Tuning an antibody Fv against a Bacteroidales ankyrin repeat domain-containing protein

The chemical problem at this site is that greasy and charged groups lie side by side on a mostly helical surface. A binder has to cover aromatic and aliphatic side chains while accommodating the acids, bases and histidines among them. The target is an ankyrin repeat domain-containing protein from Bacteroidales, possibly just one domain of it. All structures and binding calls here come from prediction, and none has been measured.

Target: MRKEQPLIQYDIKVLLALVKSLQGDKVFFKFLAENGYLELAAWSNCVRGDIEALKWLFNNEYPTLAVLSNAIDGEKHAVRWIEHTKDEFLIHFAAACRGDQKSFMWFKAKELQVFIYMITEIREVLKVQVKDSIFWYRWKW

Starting Fv: VH: EVKLQESGPSLVKPSQTLSLTCSVTGDPSTATPWSWIRQFPGNRLEYMGFVFPDNFADYNPSLKSRISITRDTSKNQYYLDLNSVTTEDTAVYYCANQFGDYWGQGTTVTVSS VL: DIELTQSPATLSVTPGNSVSISCRASQSVVRPGGTNMLFWYQQKSHESPRLLIKYATTLESGIPSRFSGSGSGTDFTLSINSVETEDLAVYFCQQRRNIPHTFGGGTKLEIK

The predicted pose of the binder on its target:
Amino acid sequence: MRKEQPLIQYDIKVLLALVKSLQGDKVFFKFLAENGYLELAAWSNCVRGDIEALKWLFNNEYPTLAVLSNAIDGEKHAVRWIEHTKDEFLIHFAAACRGDQKSFMWFKAKELQVFIYMITEIREVLKVQVKDSIFWYRWKW
Amino acid sequence: EVKLQESGPSLVKPSQTLSLTCSVTGDPSTATPWSWIRQFPGNRLEYMGFVFPDNFADYNPSLKSRISITRDTSKNQYYLDLNSVTTEDTAVYYCANQFGDYWGQGTTVTVSS
Amino acid sequence: DIELTQSPATLSVTPGNSVSISCRASQSVVRPGGTNMLFWYQQKSHESPRLLIKYATTLESGIPSRFSGSGSGTDFTLSINSVETEDLAVYFCQQRRNIPHTFGGGTKLEIK
Repeated sequence: MRKEQPLIQYDIKVLLALVKSLQGDKVFFKFLAENGYLELAAWSNCVRGDIEALKWLFNNEYPTLAVLSNAIDGEKHAVRWIEHTKDEFLIHFAAACRGDQKSFMWFKAKELQVFIYMITEIREVLKVQVKDSIFWYRWKW
Repeated sequence: EVKLQESGPSLVKPSQTLSLTCSVTGDPSTATPWSWIRQFPGNRLEYMGFVFPDNFADYNPSLKSRISITRDTSKNQYYLDLNSVTTEDTAVYYCANQFGDYWGQGTTVTVSS
Repeated sequence: DIELTQSPATLSVTPGNSVSISCRASQSVVRPGGTNMLFWYQQKSHESPRLLIKYATTLESGIPSRFSGSGSGTDFTLSINSVETEDLAVYFCQQRRNIPHTFGGGTKLEIK
């Protein structure tokens, strides 16, 4: 079984593309999907509310990314699972995306700037439902 | 085609442990979480609990003291144990995936002396 | 717990007519992204539940277009346009916003 790559371990250029995909930029979504990062493209859609992307993540052995998206959205089982992992990055990432200031400062103290950008973008996604990004910008899964 | 089949005893005596197995065949994902749901006489549905791929389980608080849900990923099987049953645990027991698009056929369990 | 109250409990209809089934939640089932965590199921006699509508309004693949869902927040409706005889079933709503996930009490659709 292929082990899921931790989000913190992706190359910085890939993570920056992921930030753009989270913003709804189709060019960077397509870049991720076509260059071996389909799991990140799916995850960006999943965070933006695409339930078929969530199914794809589970069905393709990316359960941590799938559960992380649900934890960002405050789903209680997912939050409990993230805490169960004892993974400081995952715990602080999910909490910061929900607005926890202590977890946001954890990223600042660690100088994890790309994840600060990512968290900021995800928080904007959670404030604003972007109708076109949920059901109209689908990748064929 | 994904198929789910519950199995276990149809009759259990009060105070005993109810043990059920859900077997999943056809293109099943080992990473997909699964749940148990039961349906009482009179049609009321009750969510019982949920198990993650790594055997971390989370339960309906009303059952938490009596319930255990586990999985064997190598066999693609999911297990329900419900301790100290009473006649009020008489129900049809279903397994289902997290998305609700796959449900087992259900197995009827009667708790009676 | 989030309680879901369905009405009516029983509904009789002549084939070809349309019906609506109400589901009210005791508190909002909306997640922070605006998604309504409300689902509708059909259960025919001696069968397991079948998913009809996900996220309040999205029709599950393979479900006839005469079924539709509407509503948001706490008030939701399942509509069946031009009821057919095979629609004889009990219909349930379910919320997945909070643990425990809860179901409505069901609405039995009878065909006249």

Binder residues are marked HC (heavy chain) or LC (light chain), and unmarked residues belong to the target. Numbering is sequential along each chain and follows no antibody scheme.

In the starting model, HC CDR-H1 lies along F58, N59, E61 and P63, while CDR-H2 covers V67, H77, R80, W81 and H84. CDR-H3 meets L54, K55 and F58, and the LC reaches I51 and the stretch from D73 to H77. Each candidate is built on and compared with the reference, the best design so far, which is initially this Fv.

1. HC D58H/LC R31K is predicted to bind much worse. In the reference, HC D58 hydrogen-bonds to H77 and forms a salt bridge with R80, while LC R31 pairs with D73. Histidine gives up the negative charge, and lysine keeps the positive one but lacks arginine's broad bonding surface. The candidate has no reliable pose, and either mutation could be responsible.

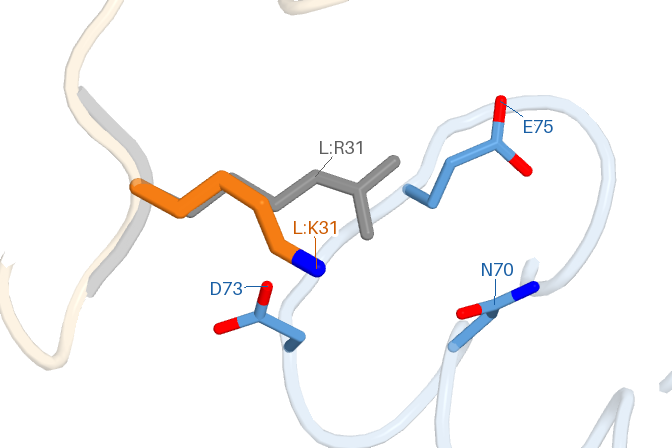
LC R31K near target N70, D73 and E75, with the candidate laid onto the reference pose, the old side chain gray, the new one orange and target residues blue. Each close-up shows one of several predicted models, with close polar atoms joined by dashes; the discussion ignores those that don't recur across predictions.

2. With HC T32L/LC N98I, the modelled interaction gets weaker. HC T32 hydrogen-bonds to N59 in the reference, and LC N98 only grazes K76. Both polar side chains become hydrocarbons, so losing the bond to N59 is a plausible cost, but the pose is too uncertain to confirm it.

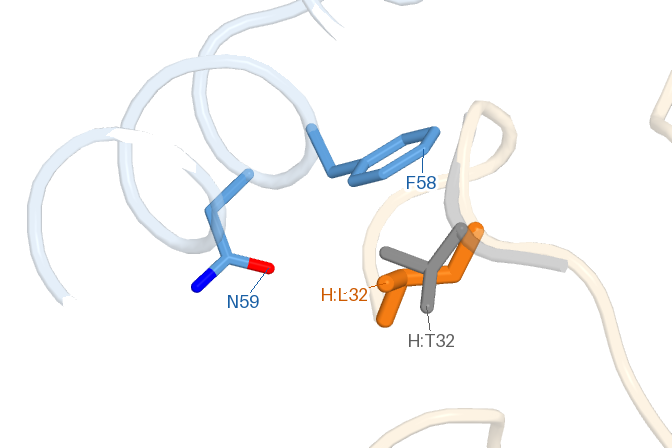
HC T32L beside target F58 and N59.

3. HC P53E is computed to be strongly unfavorable, and the Fv no longer docks convincingly. The proline makes only glancing contact with P63, which explains little. It may instead hold CDR-H2 in shape for its neighbors, or this spot may tolerate a charge poorly.

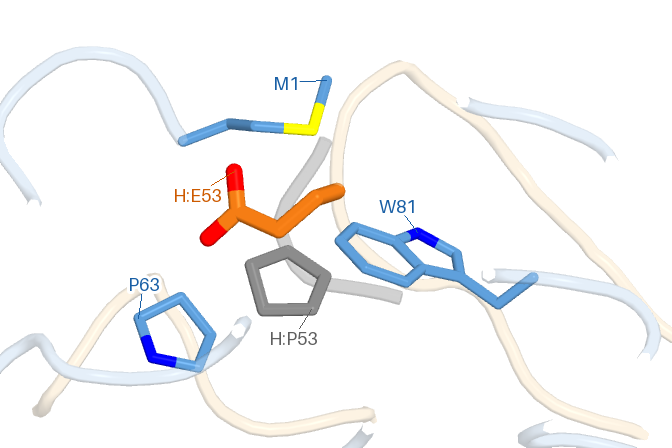
HC P53E with target M1, P63 and W81.

4. HC P33G/F52I is far inferior by the score. In the reference, HC P33 rests on F58, and HC F52 fits against V67, H77 and W81. Glycine removes one packing surface and loosens the backbone, while isoleucine cannot reproduce a flat ring. Both losses probably matter, though the model gives no dependable pose and cannot separate them.

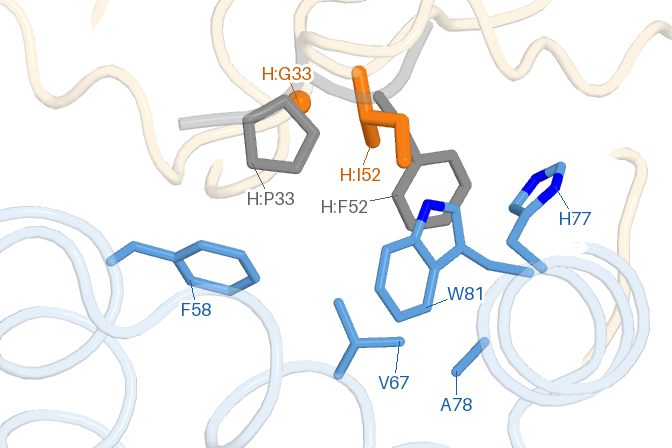
HC P33G/F52I laid onto the reference pose, with target F58, V67, H77, A78 and W81.

5. HC T32L/P53R is predicted to bind much worse, again without a trustworthy pose. The hydroxyl that bonds to N59 goes, as does the proline near P63. Both charges have now fared badly at HC 53, which fits a need for the small rigid ring, although the arginine shares this result with the leucine.

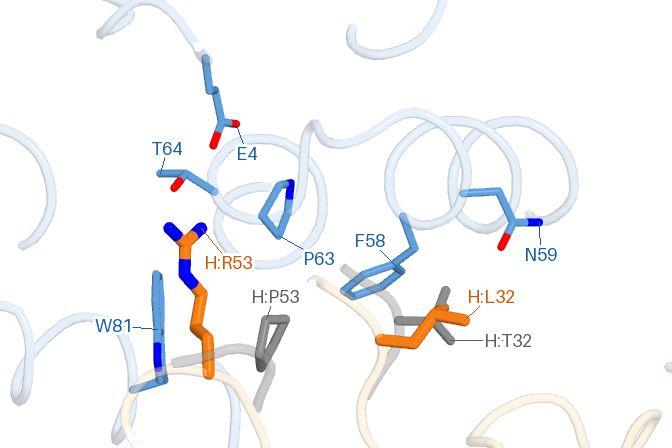
HC T32L/P53R with target E4, F58, N59, P63, T64 and W81.

6. The modelled interaction gets much weaker with HC F99S/LC G34L. HC F99 covers L54, K55 and F58 in the reference, a patch far too broad for serine. LC G34 just brushes Q129, and leucine there might crowd the loop. With no credible pose, both explanations remain inferences.

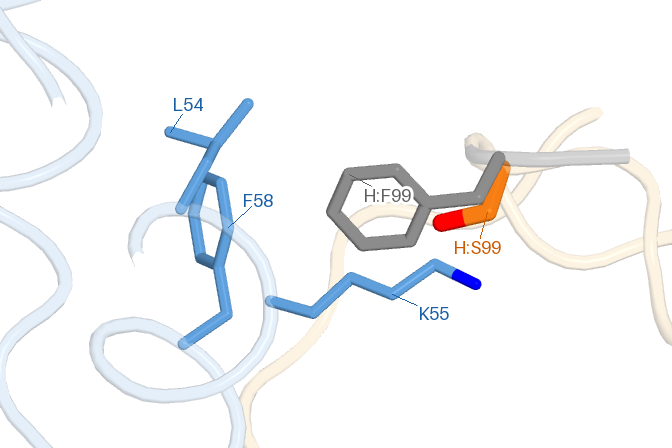
HC F99S laid onto the reference pose, with target L54, K55 and F58.

7. LC P32I is predicted to bind better. Proline packs against D73, and isoleucine keeps that contact while also reaching target R98. The branched side chain probably covers more surface, and replacing proline also frees a backbone NH. This candidate becomes the reference.

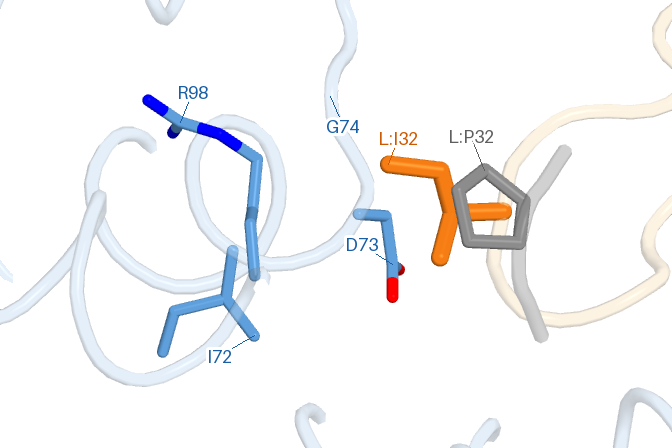
LC P32I with target I72, D73, G74 and R98.

8. HC D58E is computed to be strongly unfavorable. Glutamate keeps the salt bridge with R80 and packs on H77 and R80, but loses aspartate's hydrogen bond to H77. A new bond from HC S29 to E61 does not compensate. One extra methylene seems to carry the carboxylate out of position for serving both partners.

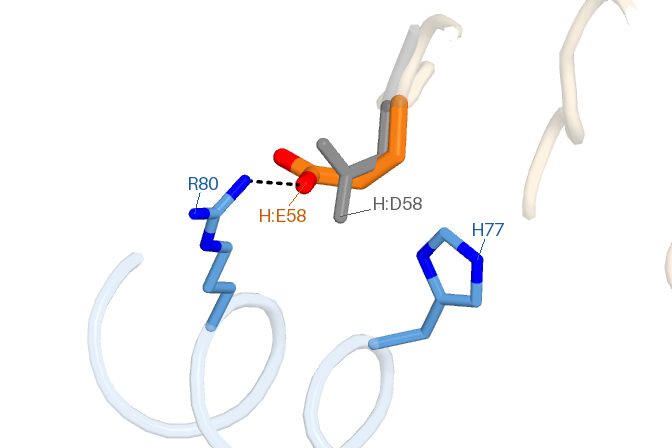
HC D58E beside target H77 and R80.

9. HC T30K/D58E is far inferior by the score. The glutamate again keeps R80 and misses the bond to H77. HC 30 trades a faint contact with E61 for an equally faint one with N59, and HC A31 slips off P63. Given candidate 8, the glutamate could account for the result, so little can be concluded about the lysine.

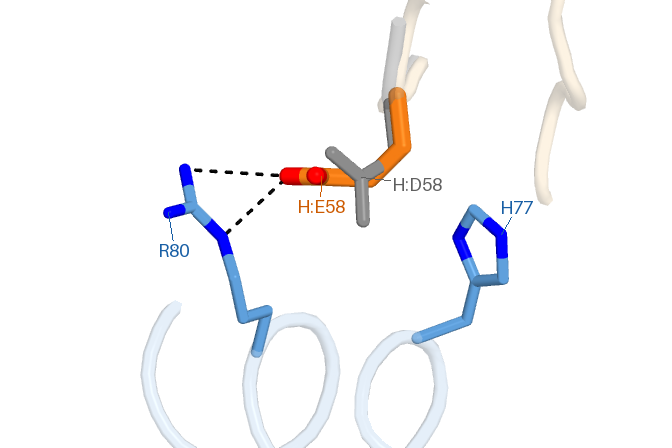
HC D58E with target H77 and R80.

10. LC H101Y is predicted to bind worse. Histidine hardly reaches E75 and H77, whereas tyrosine hydrogen-bonds to the first and packs on the second. These added contacts do not explain the result; perhaps the larger ring fits awkwardly in its present surroundings.

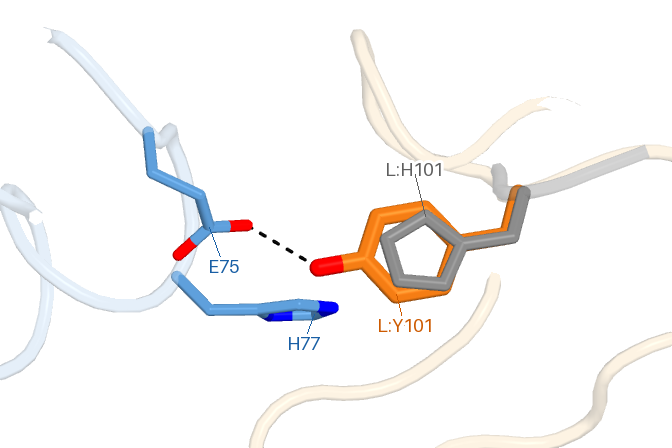
LC H101Y beside target E75 and H77.

11. With HC T30K/LC I99G, the modelled interaction gets stronger. HC K30 makes no lasting contact, where threonine had only skimmed E61. LC G99 gives up isoleucine's packing on K76, H77 and R80 but hydrogen-bonds to E75 through its backbone. The pose shifts: LC R31 moves its packing from D73 to I51, and LC I32 gains contact with V125 and a backbone hydrogen bond to D73. Removing bulk may let the LC settle closer, though neither mutation is isolated. Both pass into the new reference.

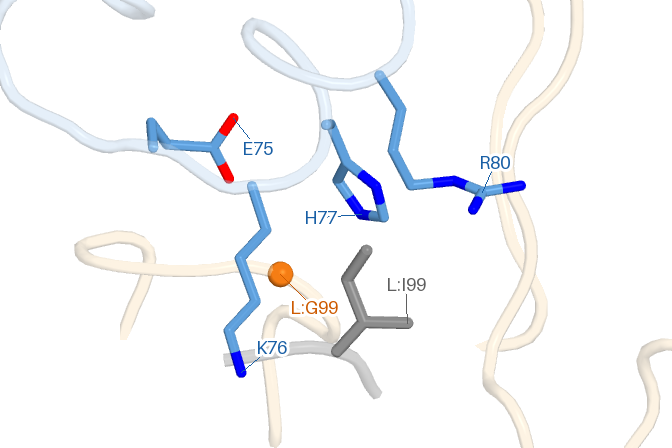
LC I99G with target E75, K76, H77 and R80.

12. HC F50L/LC H101Y is superior by the score. HC L50 packs on H77 as the phenylalanine did. LC H101 already bonds to E75 and packs on H77 in the shifted pose; tyrosine keeps both contacts and adds packing on E75. LC R31 also gains a hydrogen bond to the G49 backbone. The same tyrosine was unfavorable in candidate 10, so the smaller leucine, the shifted pose or both may now make room for it. The pair is carried forward as the reference.

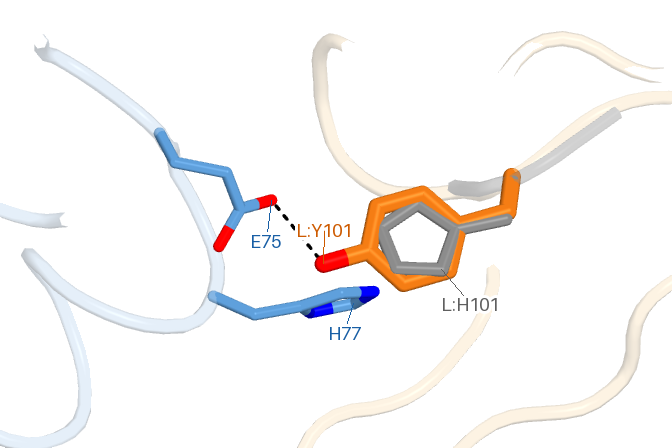
LC H101Y with target E75 and H77.

13. HC S29A/LC R31N is computed to be unfavorable. Alanine still touches N59 but has no hydroxyl for the F58 backbone. Asparagine loses arginine's bond to G49 and only skirts I51 and D73, presumably for lack of reach. HC Y47 also loses its bond to H77, and LC I32 leaves V125 and I134. Added packing on F58 from HC T32 and HC F99 does not make up the difference.

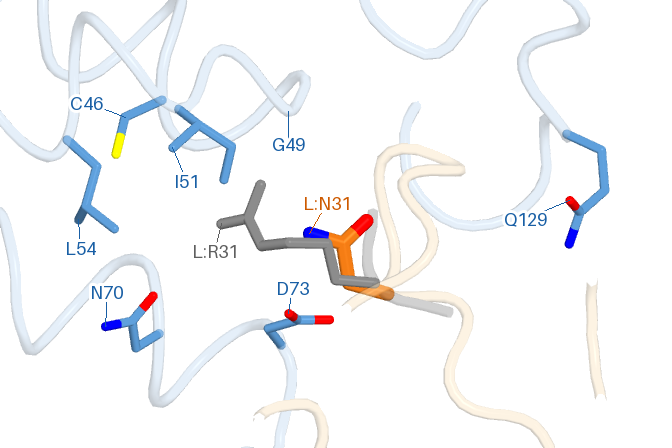
LC R31N with target C46, G49, I51, L54, N70, D73 and Q129.

14. HC F52D/F56L is predicted to bind much worse. HC D52 hydrogen-bonds to H77 and W81 but gives up the ring's packing on V67 and H77. HC L56 keeps W81 and H84 but loses R80. CDR-H1 also loses contacts with F58 and P63, although CDR-H3 and CDR-L1 gain some elsewhere. New polar bonds appear to be a poor exchange for aromatic cover here, especially if a charge must be partly buried.

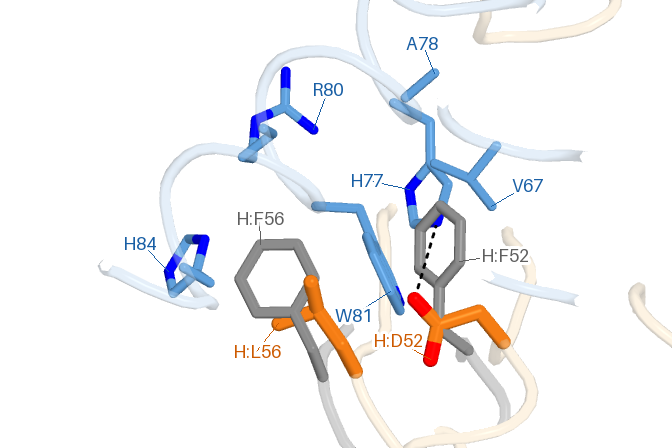
HC F52D/F56L with target V67, H77, A78, R80, W81 and H84.

15. The modelled interaction gets weaker with LC R31H/G33V. Histidine packs on D73 but loses arginine's hold on G49 and I51, and LC I32 loses I134. Valine packs on R48 and G49, which glycine barely reached, and salt bridges form from HC D101 to K55 and from LC K54 to E52. The lost arginine contacts or reduced loop flexibility may outweigh these gains.

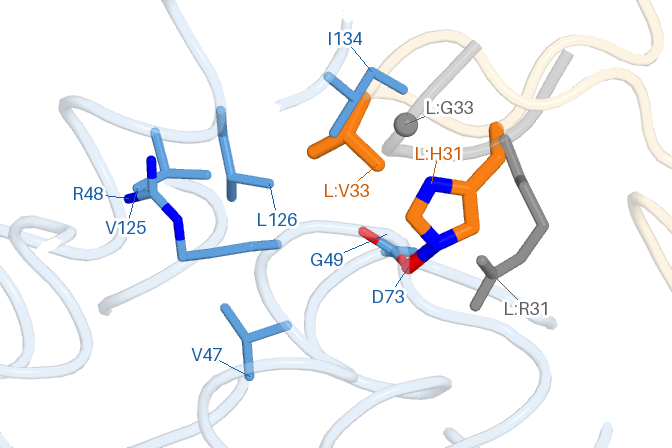
LC R31H/G33V with target V47, R48, G49, D73, V125, L126 and I134.

The best design overall is candidate 12, which carries HC T30K/F50L and LC P32I/I99G/H101Y. It is predicted to bind far better than the starting Fv, and its interface is modelled with confidence.

Final Fv: VH: EVKLQESGPSLVKPSQTLSLTCSVTGDPSKATPWSWIRQFPGNRLEYMGLVFPDNFADYNPSLKSRISITRDTSKNQYYLDLNSVTTEDTAVYYCANQFGDYWGQGTTVTVSS VL: DIELTQSPATLSVTPGNSVSISCRASQSVVRIGGTNMLFWYQQKSHESPRLLIKYATTLESGIPSRFSGSGSGTDFTLSINSVETEDLAVYFCQQRRNGPYTFGGGTKLEIK

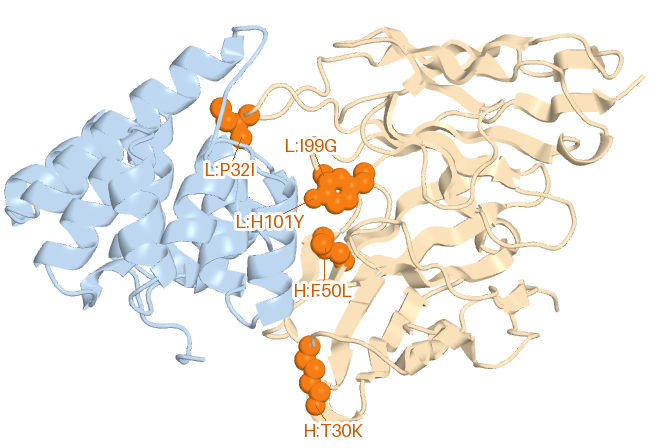
The whole final complex, with the target pale blue, the binder pale orange and side chains that differ from the start as orange spheres.

For this target, the predictions favor aromatic cover at HC 52 and HC 56 over the patch formed by V67, H77, R80, W81 and H84, with HC D54 bonding to W81 and H84. The clearest preferences, from single mutations, are aspartate at HC 58, which engages both H77 and R80, and proline at HC 53. Along F58 and K55 the models favor keeping the hydroxyl of HC S29 and the rings of HC P33 and HC F99, although these were only changed in pairs.

On the LC side, the predictions favor a branched hydrophobe at LC 32, which in the final model packs on D73, V125, L126, Q129 and I134, and a long arginine at LC 31 reaching G49 and I51. Glycine at LC 99 and tyrosine at LC 101 engage E75, but the tyrosine is favored only alongside HC L50 in the shifted pose. The models argue against lengthening the acid at HC 58, putting a charge at HC 53, shrinking the aromatics at HC 52, HC 56 or HC 99, and assuming that an extra hydrogen bond will pay for lost packing.